Target, a flavodoxin-like domain-containing protein from Rhodanobacteraceae: MLIVCYSRSGTTARVGDALARRLGTDVVMIQDQRTHGRVSVWRAMLDRLFNTLPPIAPIATPLDSHDLIVLGTPVWGGRAAAPMRRFLKDYGPSLPAVAFFCTMGGSGAASTFEDMQARLGKPPRASCSFDAKALNNGSYLGALDHFAMQLAGDAHSPLPRQPAPGGIPMHR

Starting design, a 63-residue minibinder: MSLEEKKRILREMMREEGGISRSDLAESREFARNGGPVMKALAKELLDFVAADPSAYLYEPDQ

In silico complex, binder last:
Amino acid sequence: MLIVCYSRSGTTARVGDALARRLGTDVVMIQDQRTHGRVSVWRAMLDRLFNTLPPIAPIATPLDSHDLIVLGTPVWGGRAAAPMRRFLKDYGPSLPAVAFFCTMGGSGAASTFEDMQARLGKPPRASCSFDAKALNNGSYLGALDHFAMQLAGDAHSPLPRQPAPGGIPMHR
Amino acid sequence: MSLEEKKRILREMMREEGGISRSDLAESREFARNGGPVMKALAKELLDFVAADPSAYLYEPDQ
């Protein structure tokens, strides 16, 4: 399992890092190649208004060596961020199973996940949204824990085990 | 897309971020002075958003 995020201001990255700690997995950040620093809010807004797909830095990590890729994005006007939409175009055909999360300022999670699904051509195994109020007051942590449990169940097929005869038993 | 929908998108992006950088604020003031009509209107919307909650403008991500 691998988490792949885009974050302009760090909010999505913070959620991605918290999720990664719960799952014991790595985070790969998508980088807009047009800037060395943070993309301005005005660049982000113009990319959204004109549906621009900016160039992104190549991702060296083999994404198809994982059983599940968890994709995290801020909501930009009911869509994934432009760098995430570029990632989905360039890498989407090679992705295994996916899950989605987003961070939002009040609305747009459903349309964002529809946008991501349309770009990928397949549905996610799980999705979760985190709104700004819940992020600011800490109430998102229950939903985060639940999402982490869903992903751990979806990403791992337990090796088939038969109980030993007289196993634990505890009865078992 | 209407100007009001563009303003709504901008407000929601600002809320998702939980604050505004000083460089974003400075660029917004520049567009409010010297931008075209749409950019002036959007810059005014952002500046009004910050004025309504001044604590939102205290962030740099690197601070």
């Amino acid at each position: 399992m691998l988490i792949v995020c885009y974050s302009r201001s760090g909010t999505t990255a913070r959620v991605g890092d918290a999720l990664a700690r719960r799952l014991g997995t790595d985070v790969v950040m998508i980088q807009d190649q047009r800037t060395h620093g943070r993309v301005s809010v005005w660049r982000a807004m113009l990319d959204r208004l004109f549906n621009t797909l900016p160039p992104i830095a190549p991702i060296a990590t083999p994404l198809d060596s994982h059983d599940l890729i968890v994709l995290g994005t801020p909501v930009w006007g009911g869509r994934a961020a432009a760098p995430m939409r570029r990632f989905l175009k360039d890498y989407g055909p090679s992705l295994p199973a996916v899950a989605f999360f987003c961070t939002m300022g009040g609305s747009g999670a459903a349309s964002t996940f529809e946008d991501m699904q349309a770009r990928l051509g397949k549905p996610p195994r799980a999705s979760c949204s985190f709104d700004a109020k819940a992020l600011n007051n800490g109430s998102y942590l229950g939903a985060l824990d639940h999402f982490a449990m869903q992903l751990a169940g979806d990403a791992h097929s337990p090796l088939p085990r038969q109980p030993a005869p007289g196993g634990i038993p505890m009865h078992r | 897309m209407s100007l009001e929908e563009k303003k709504r998108i901008l407000r929601e992006m600002m809320r998702e971020e939980g604050g505004i950088s000083r460089s974003d604020l400075a660029e917004s003031r520049e567009f409010a002075r010297n931008g075209g009509p749409v950019m002036k209107a959007l810059a005014k919307e952002l500046l009004d958003f910050v004025a309504a909650d001044p604590s939102a403008y205290l962030y740099e991500p690197d601070q």

The target site has a largely hydrophobic helix bearing Val41, Trp42, Met45 and Leu49, beside loops bearing Arg8, Trp76, Gly77 and Gly105 to Ser107. The binder's first helix reaches both parts, while its second and third gather around the target's Trp42. Nothing here was made or tested; all structures and binding effects are computed. Below, edited residues belong to the binder, and the residues they touch belong to the target.

The first variant combines S21E and D24F. Ser21 grazes Arg38, while Asp24 forms a salt bridge with Arg8 and hydrogen-bonds to the Val41 backbone. Predicted affinity is far lower than for the starting design. Glu21 gains a salt bridge with Arg38, but Phe24 merely rests on Ser40 and the binder shifts. A phenyl ring cannot replace aspartate's polar bonds, which may explain the loss.

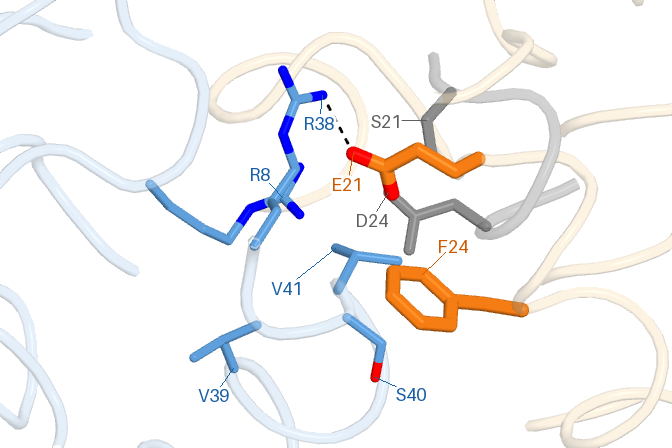
D24F and S21E near target Arg8, Arg38 and Val41, with old side chains gray, new ones orange and target residues blue. These views use one predicted model apiece and draw its polar contacts as dashes; some don't hold up in repeat predictions, and the text doesn't count them.

K6I and M13F change a lysine lying against Leu49 and a methionine touching Ala44, Met45 and Trp76. This variant is predicted to bind less strongly. Ile6 keeps Leu49, and Phe13 adds Val41 and Arg48, but the binder moves and loses a hydrogen bond to target Ser107. The rigid ring may fit less well than flexible methionine.

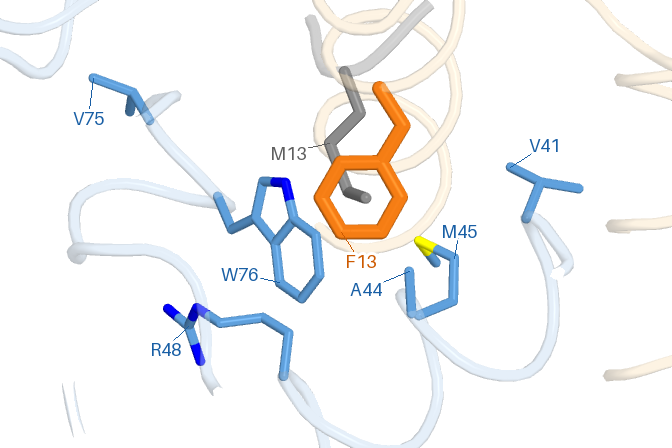
M13F among target Val41, Ala44, Met45, Arg48 and Trp76.

Next come L10M, R15P and E17H. Leu10 touches Trp42 and Met45, Arg15 touches Gly105, and Glu17 pairs with Arg8. Modelled affinity comes out behind the running best. Met10 and Pro15 keep their partners, while His17 trades the salt bridge for contacts including Ser9 and Asn136. Proline, lacking a backbone NH, may also disturb the helix.

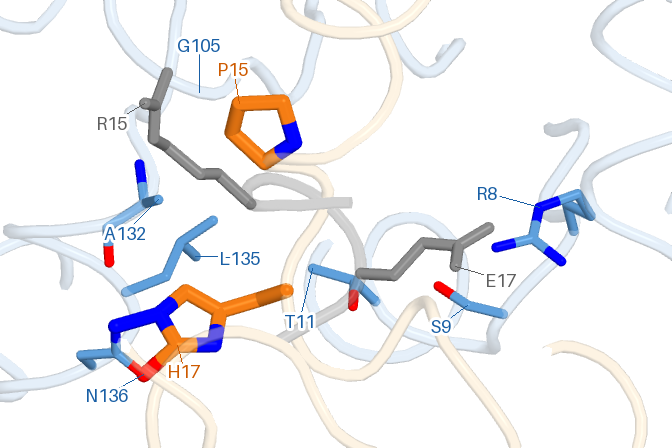
E17H and R15P with target Arg8, Ser9, Gly105 and Asn136.

L10I and E27P alter two residues resting on Trp42, with Leu10 also meeting Met45. The pair is predicted to be strongly affinity-reducing. Ile10 retains only Met45, and Pro27 scarcely reaches Trp42. Poorer cover of the tryptophan and a proline within the second helix are both plausible causes.

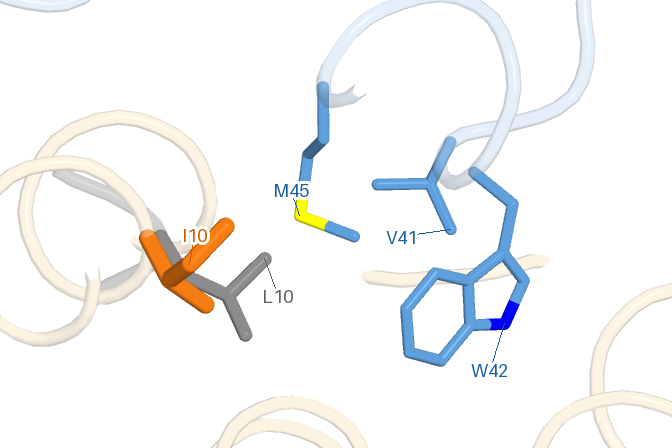
L10I beside target Val41, Trp42 and Met45.

I9L and E16D follow. Ile9 touches Met45 and Gly77; Glu16 hydrogen-bonds to Thr11, Thr12 and Thr103. The result is a weaker predicted hit than the running best. Leu9 lies against Met45, Arg48 and Leu49, while Asp16 bonds instead to the Gly77 and Gly105 backbones. One carbon shorter, aspartate may not reach as far into the loops.

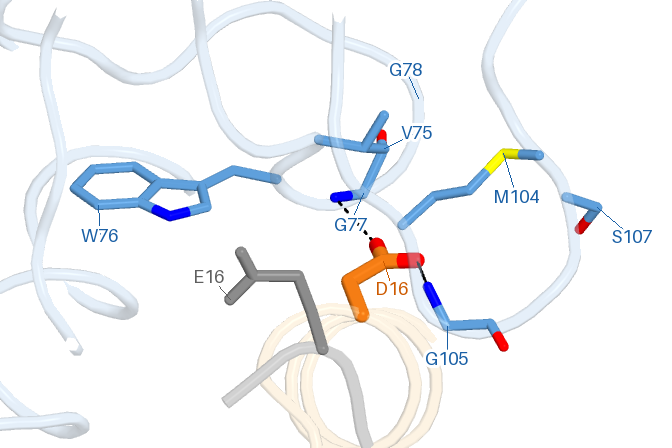
E16D near target Val75, Gly77 and Gly105.

R15V and E17R replace the arginine on Gly105 and the glutamate paired with Arg8. Computed affinity is much lower than for the running best. Val15 has no lasting contact, and Arg17 touches Val41 but puts a positive charge beside Arg8. Turning attraction into repulsion is a likely cost.

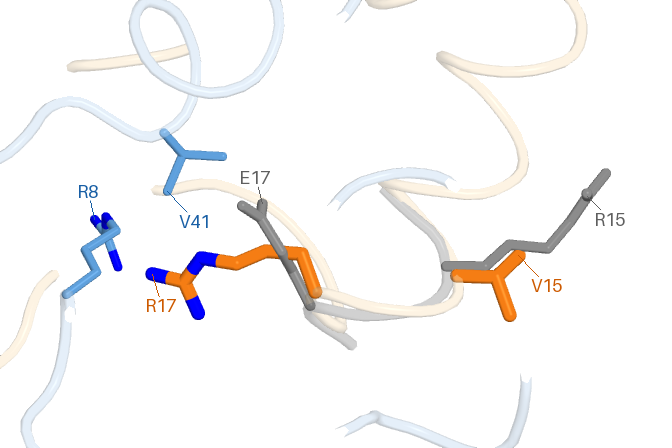
E17R and R15V near target Arg8 and Val41, with the old binder laid onto the new pose.

The next variant carries E12L, R15L and L42W. Glu12 hydrogen-bonds to Ser107, Arg15 touches Gly105, and binder Leu42 meets target Trp42. The variant is expected to bind far less strongly. The new tryptophan also reaches Met45 and Leu49, but the binder shifts and both new leucines make little or no contact. Added hydrophobic bulk seems not to compensate for lost hydrogen bonds to the loops.

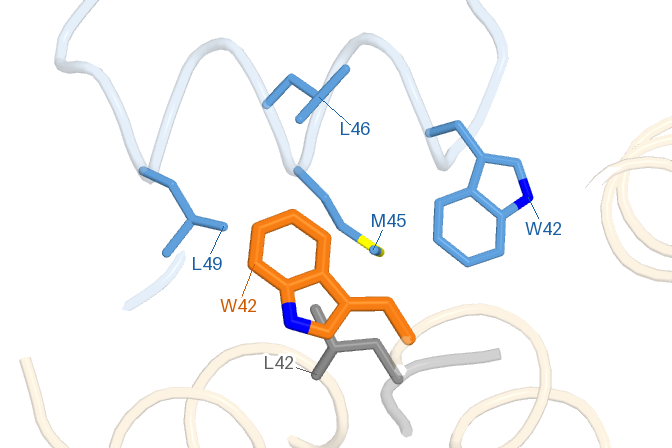
L42W against target Trp42, Met45 and Leu49.

E17Q and A43Y change the glutamate paired with Arg8 and an alanine against Trp42. Predicted affinity comes out ahead, making this the running best. Gln17 hydrogen-bonds to Arg8 and touches Val41, while Tyr43 only brushes Trp42. The binder resettles, with its Lys6 reaching target Phe50 and its Ile9 reaching Arg48 and Leu49. This seating may be the benefit, though neither edit can be credited alone.

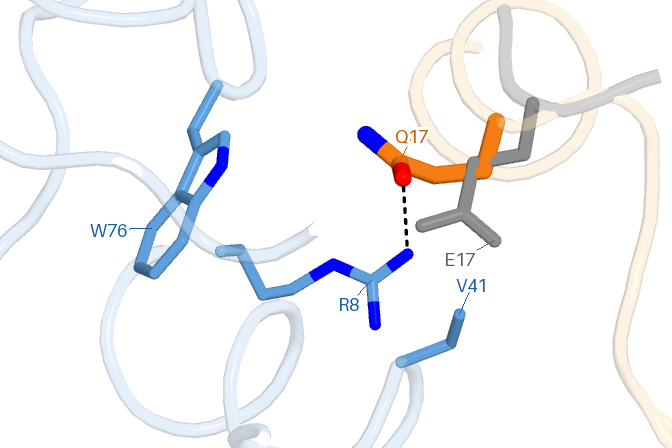
E17Q with target Arg8, Val41 and Trp76, with the old binder laid onto the new pose.

On this new background come E16L and S28W. Glu16 now touches Val75 and Trp76 and bonds to the Gly77 backbone; Ser28 touches Trp42. The edits are predicted to be sharply affinity-reducing. No reliable bound arrangement emerges, so contacts offer no explanation. Leucine cannot accept hydrogen bonds, and tryptophan may crowd a space that suits serine.

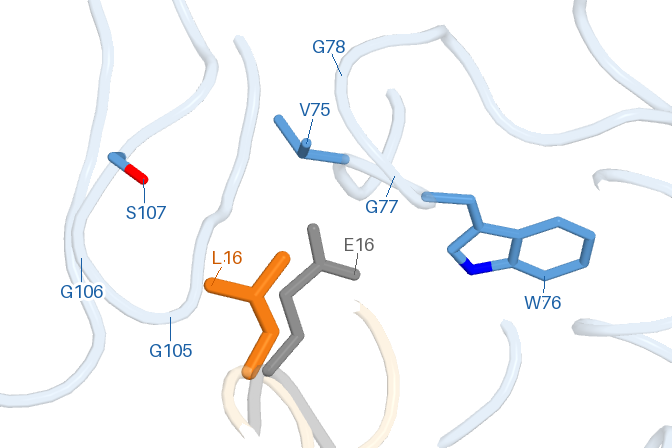
E16L near target Val75, Trp76 and Gly77, laid onto the earlier design's pose.

F31M and Y59L replace a phenylalanine on Trp42 and Leu46 and a tyrosine skimming Val41. The modelled hit is comparable to the running best, which stays unchanged. Met31 touches Arg43 and Leu46, and Leu59 makes no lasting contact. Neither aromatic ring appears essential.

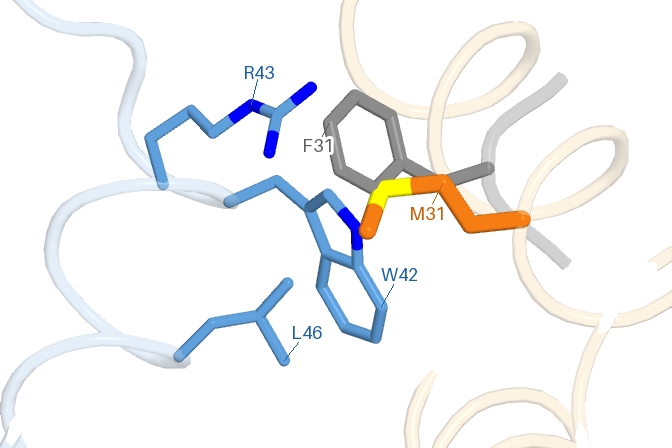
F31M beside target Trp42, Arg43 and Leu46.

M13Q and D24M come next. Met13 sits against Met45, Arg48 and Trp76, while Asp24 touches Ser40 and bonds to the Val41 backbone. Predicted affinity is far lower, and the binder's placement is uncertain. Either edit could be responsible: one makes a hydrophobic contact polar, and the other removes a carboxylate that accepts a backbone hydrogen bond.

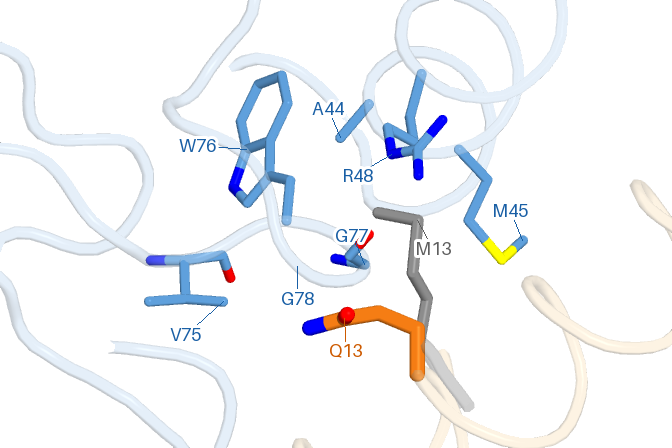
M13Q near target Met45, Arg48 and Trp76, laid onto the earlier design's pose.

E16D is now paired with I20R. Glu16 bonds to the Gly77 backbone, and Ile20 touches Val41. This variant is predicted to bind much less strongly. Asp16 touches Gly105 without hydrogen-bonding; Arg20 keeps Val41, but binder Gln17 loses its bond to target Arg8. Short reach again looks costly, though the added positive charge may contribute.

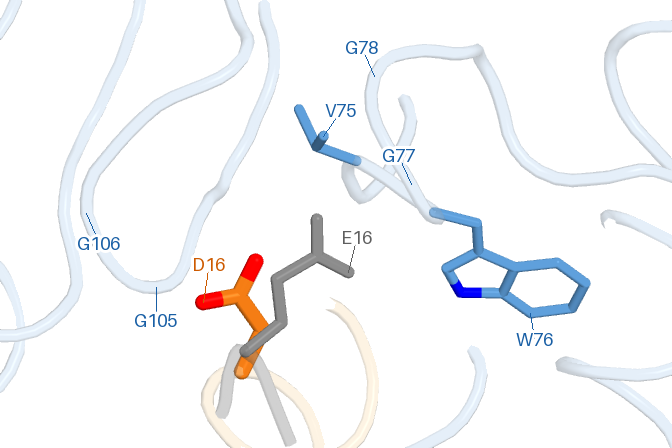
E16D among target Trp76, Gly77 and Gly105.

L10K and E16R alter the leucine on Met45 and the glutamate at Gly77. Computed affinity comes out far behind the running best, with no dependable model of the complex. Lysine presumably suits the hydrophobic surface poorly, and arginine cannot accept hydrogen bonds from backbone NH groups as glutamate can.

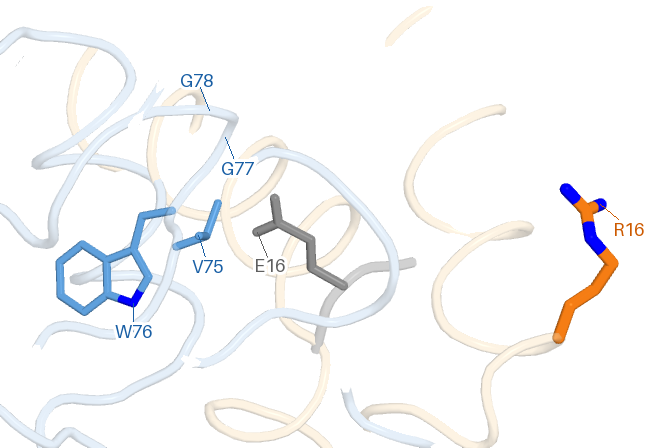
E16R near target Val75, Trp76 and Gly77, laid onto the earlier design's pose.

K6A, M13F and Y43A arrive together. Lys6 covers Leu49 and Phe50, Met13 meets Met45, Arg48 and Trp76, and Tyr43 brushes Trp42. The combination is predicted to be heavily affinity-reducing. Ala6 hardly reaches Leu49, Phe13 exchanges Arg48 for Val41 and Ala44, and Ala43 rests on Trp42. The binder shifts and recovers some starting contacts, suggesting that the newer seating is partly undone.

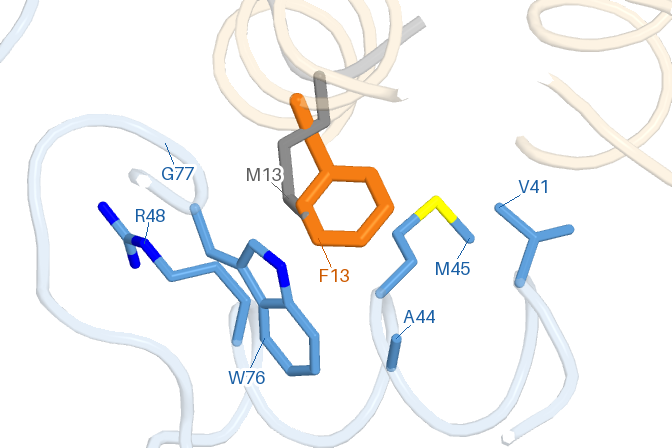
M13F with target Val41, Ala44, Met45 and Trp76.

E12L and L42R change a glutamate on Gly77 and a leucine now against Leu49 and Phe50. This gives a much weaker predicted hit. Leu12 keeps Gly77, but Arg42 retains only Phe50, and binder Asp24 loses its backbone bond to target Val41. A charge on this hydrophobic patch is a plausible penalty.

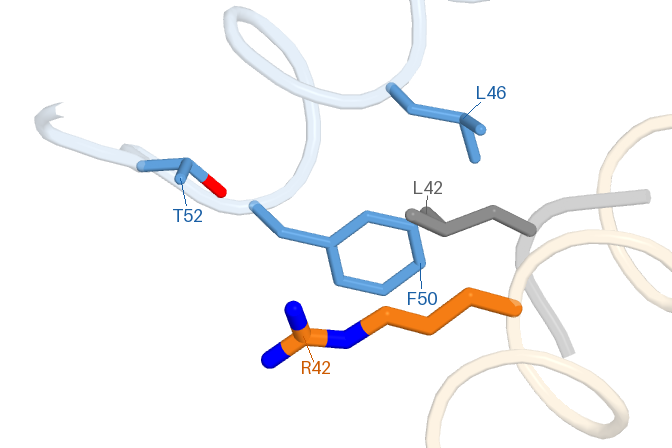
L42R near target Leu46 and Phe50, with the old binder laid onto the new pose.

The next edits are E12K, L46V and Y59L. Glu12 touches Gly77, binder Leu46 touches Trp42, and Tyr59 skims Val41. Predicted affinity is higher, and all three edits enter the running best. Val46 stays on Trp42, while Lys12 and Leu59 contribute little or no contact. Binder Leu10 gains target Leu49, but it also did so in earlier variants that brought no improvement, so the contacts leave the gain unexplained.

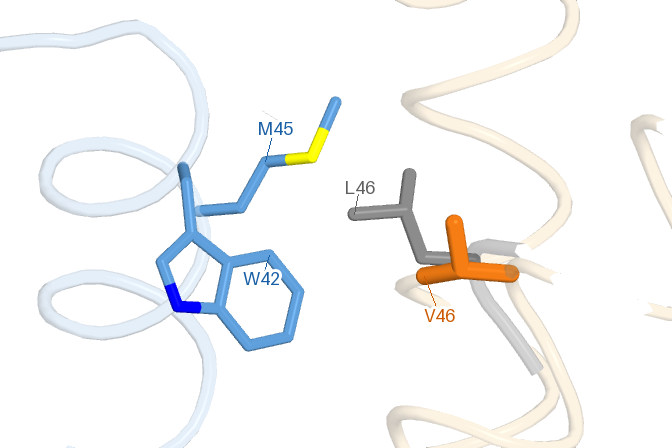
L46V beside target Trp42 and Met45.

K6R and K12E then replace the lysines lying on Leu49 and Phe50 and grazing Ser107, respectively. This variant is expected to bind more strongly and becomes the running best. Arg6 keeps both partners and adds a hydrogen bond to the Leu49 backbone. The restored Glu12 only skims Gly77 and Gly78, while binder Glu16 gains a bond to the target's Gly105 backbone. Both new bonds may help.

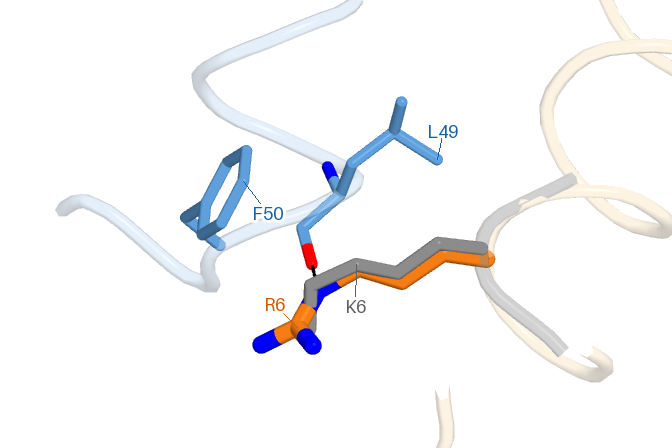
K6R against target Leu49 and Phe50.

I9A and Q63M change an isoleucine on Arg48 and Leu49 and a terminal glutamine grazing Arg38. Modelled affinity comes out behind the running best. Ala9 scarcely touches Leu49, Met63 has no stable partner, and binder Glu16 loses its bond to target Gly105. Alanine is probably too small to brace the first helix.

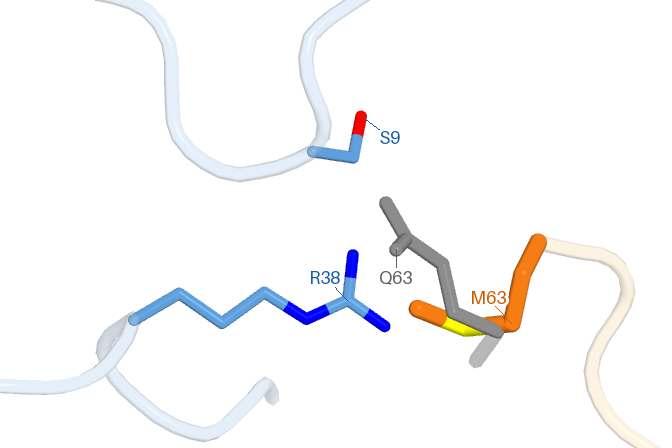
Q63M near target Ser9 and Arg38.

The best design overall carries K6R, E17Q, A43Y, L46V and Y59L. It is confidently modelled and predicted to bind far better than the start.

Final sequence: MSLEERKRILREMMREQGGISRSDLAESREFARNGGPVMKALYKEVLDFVAADPSAYLLEPDQ

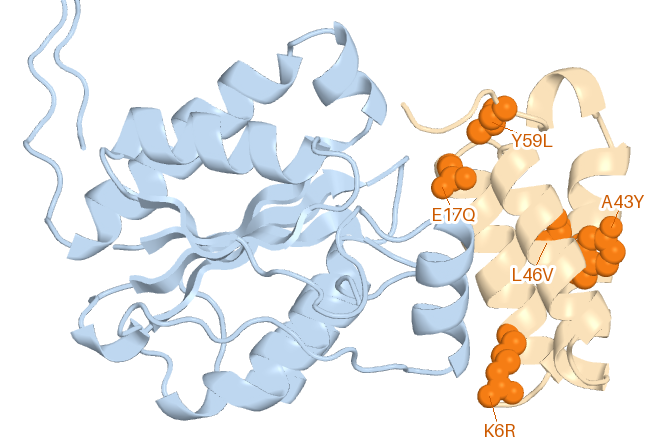
The final complex, with the target pale blue, the binder pale orange and side chains that differ from the start as orange spheres.

Since edits always came in groups, preferences at single positions remain inferences. The predictions favor covering the target's helix with hydrophobic side chains: binder Ile9, Leu10, Met13 and Leu42 around target Met45, Leu49 and Phe50, and binder Phe31 and Val46 on target Trp42. At the edge of this patch, binder Arg6 supplies both a long nonpolar stem and a backbone hydrogen bond.

The predictions also favor two acidic anchors. Binder Glu16 reaches the target's Gly105 to Ser107 backbone, and binder Asp24 bonds to the backbone of target Val41 and Trp42; every variant replacing either fares worse. Binder Gln17 is retained beside target Val41, while binder Asp62 pairs with target Arg8 and Arg38. The modelled results argue against prolines in the binder's helices, positive charge near target Arg8, and charged groups at binder positions 10 and 42. They also disfavor a ring or a polar group at position 13 and alanine at positions 6 and 9.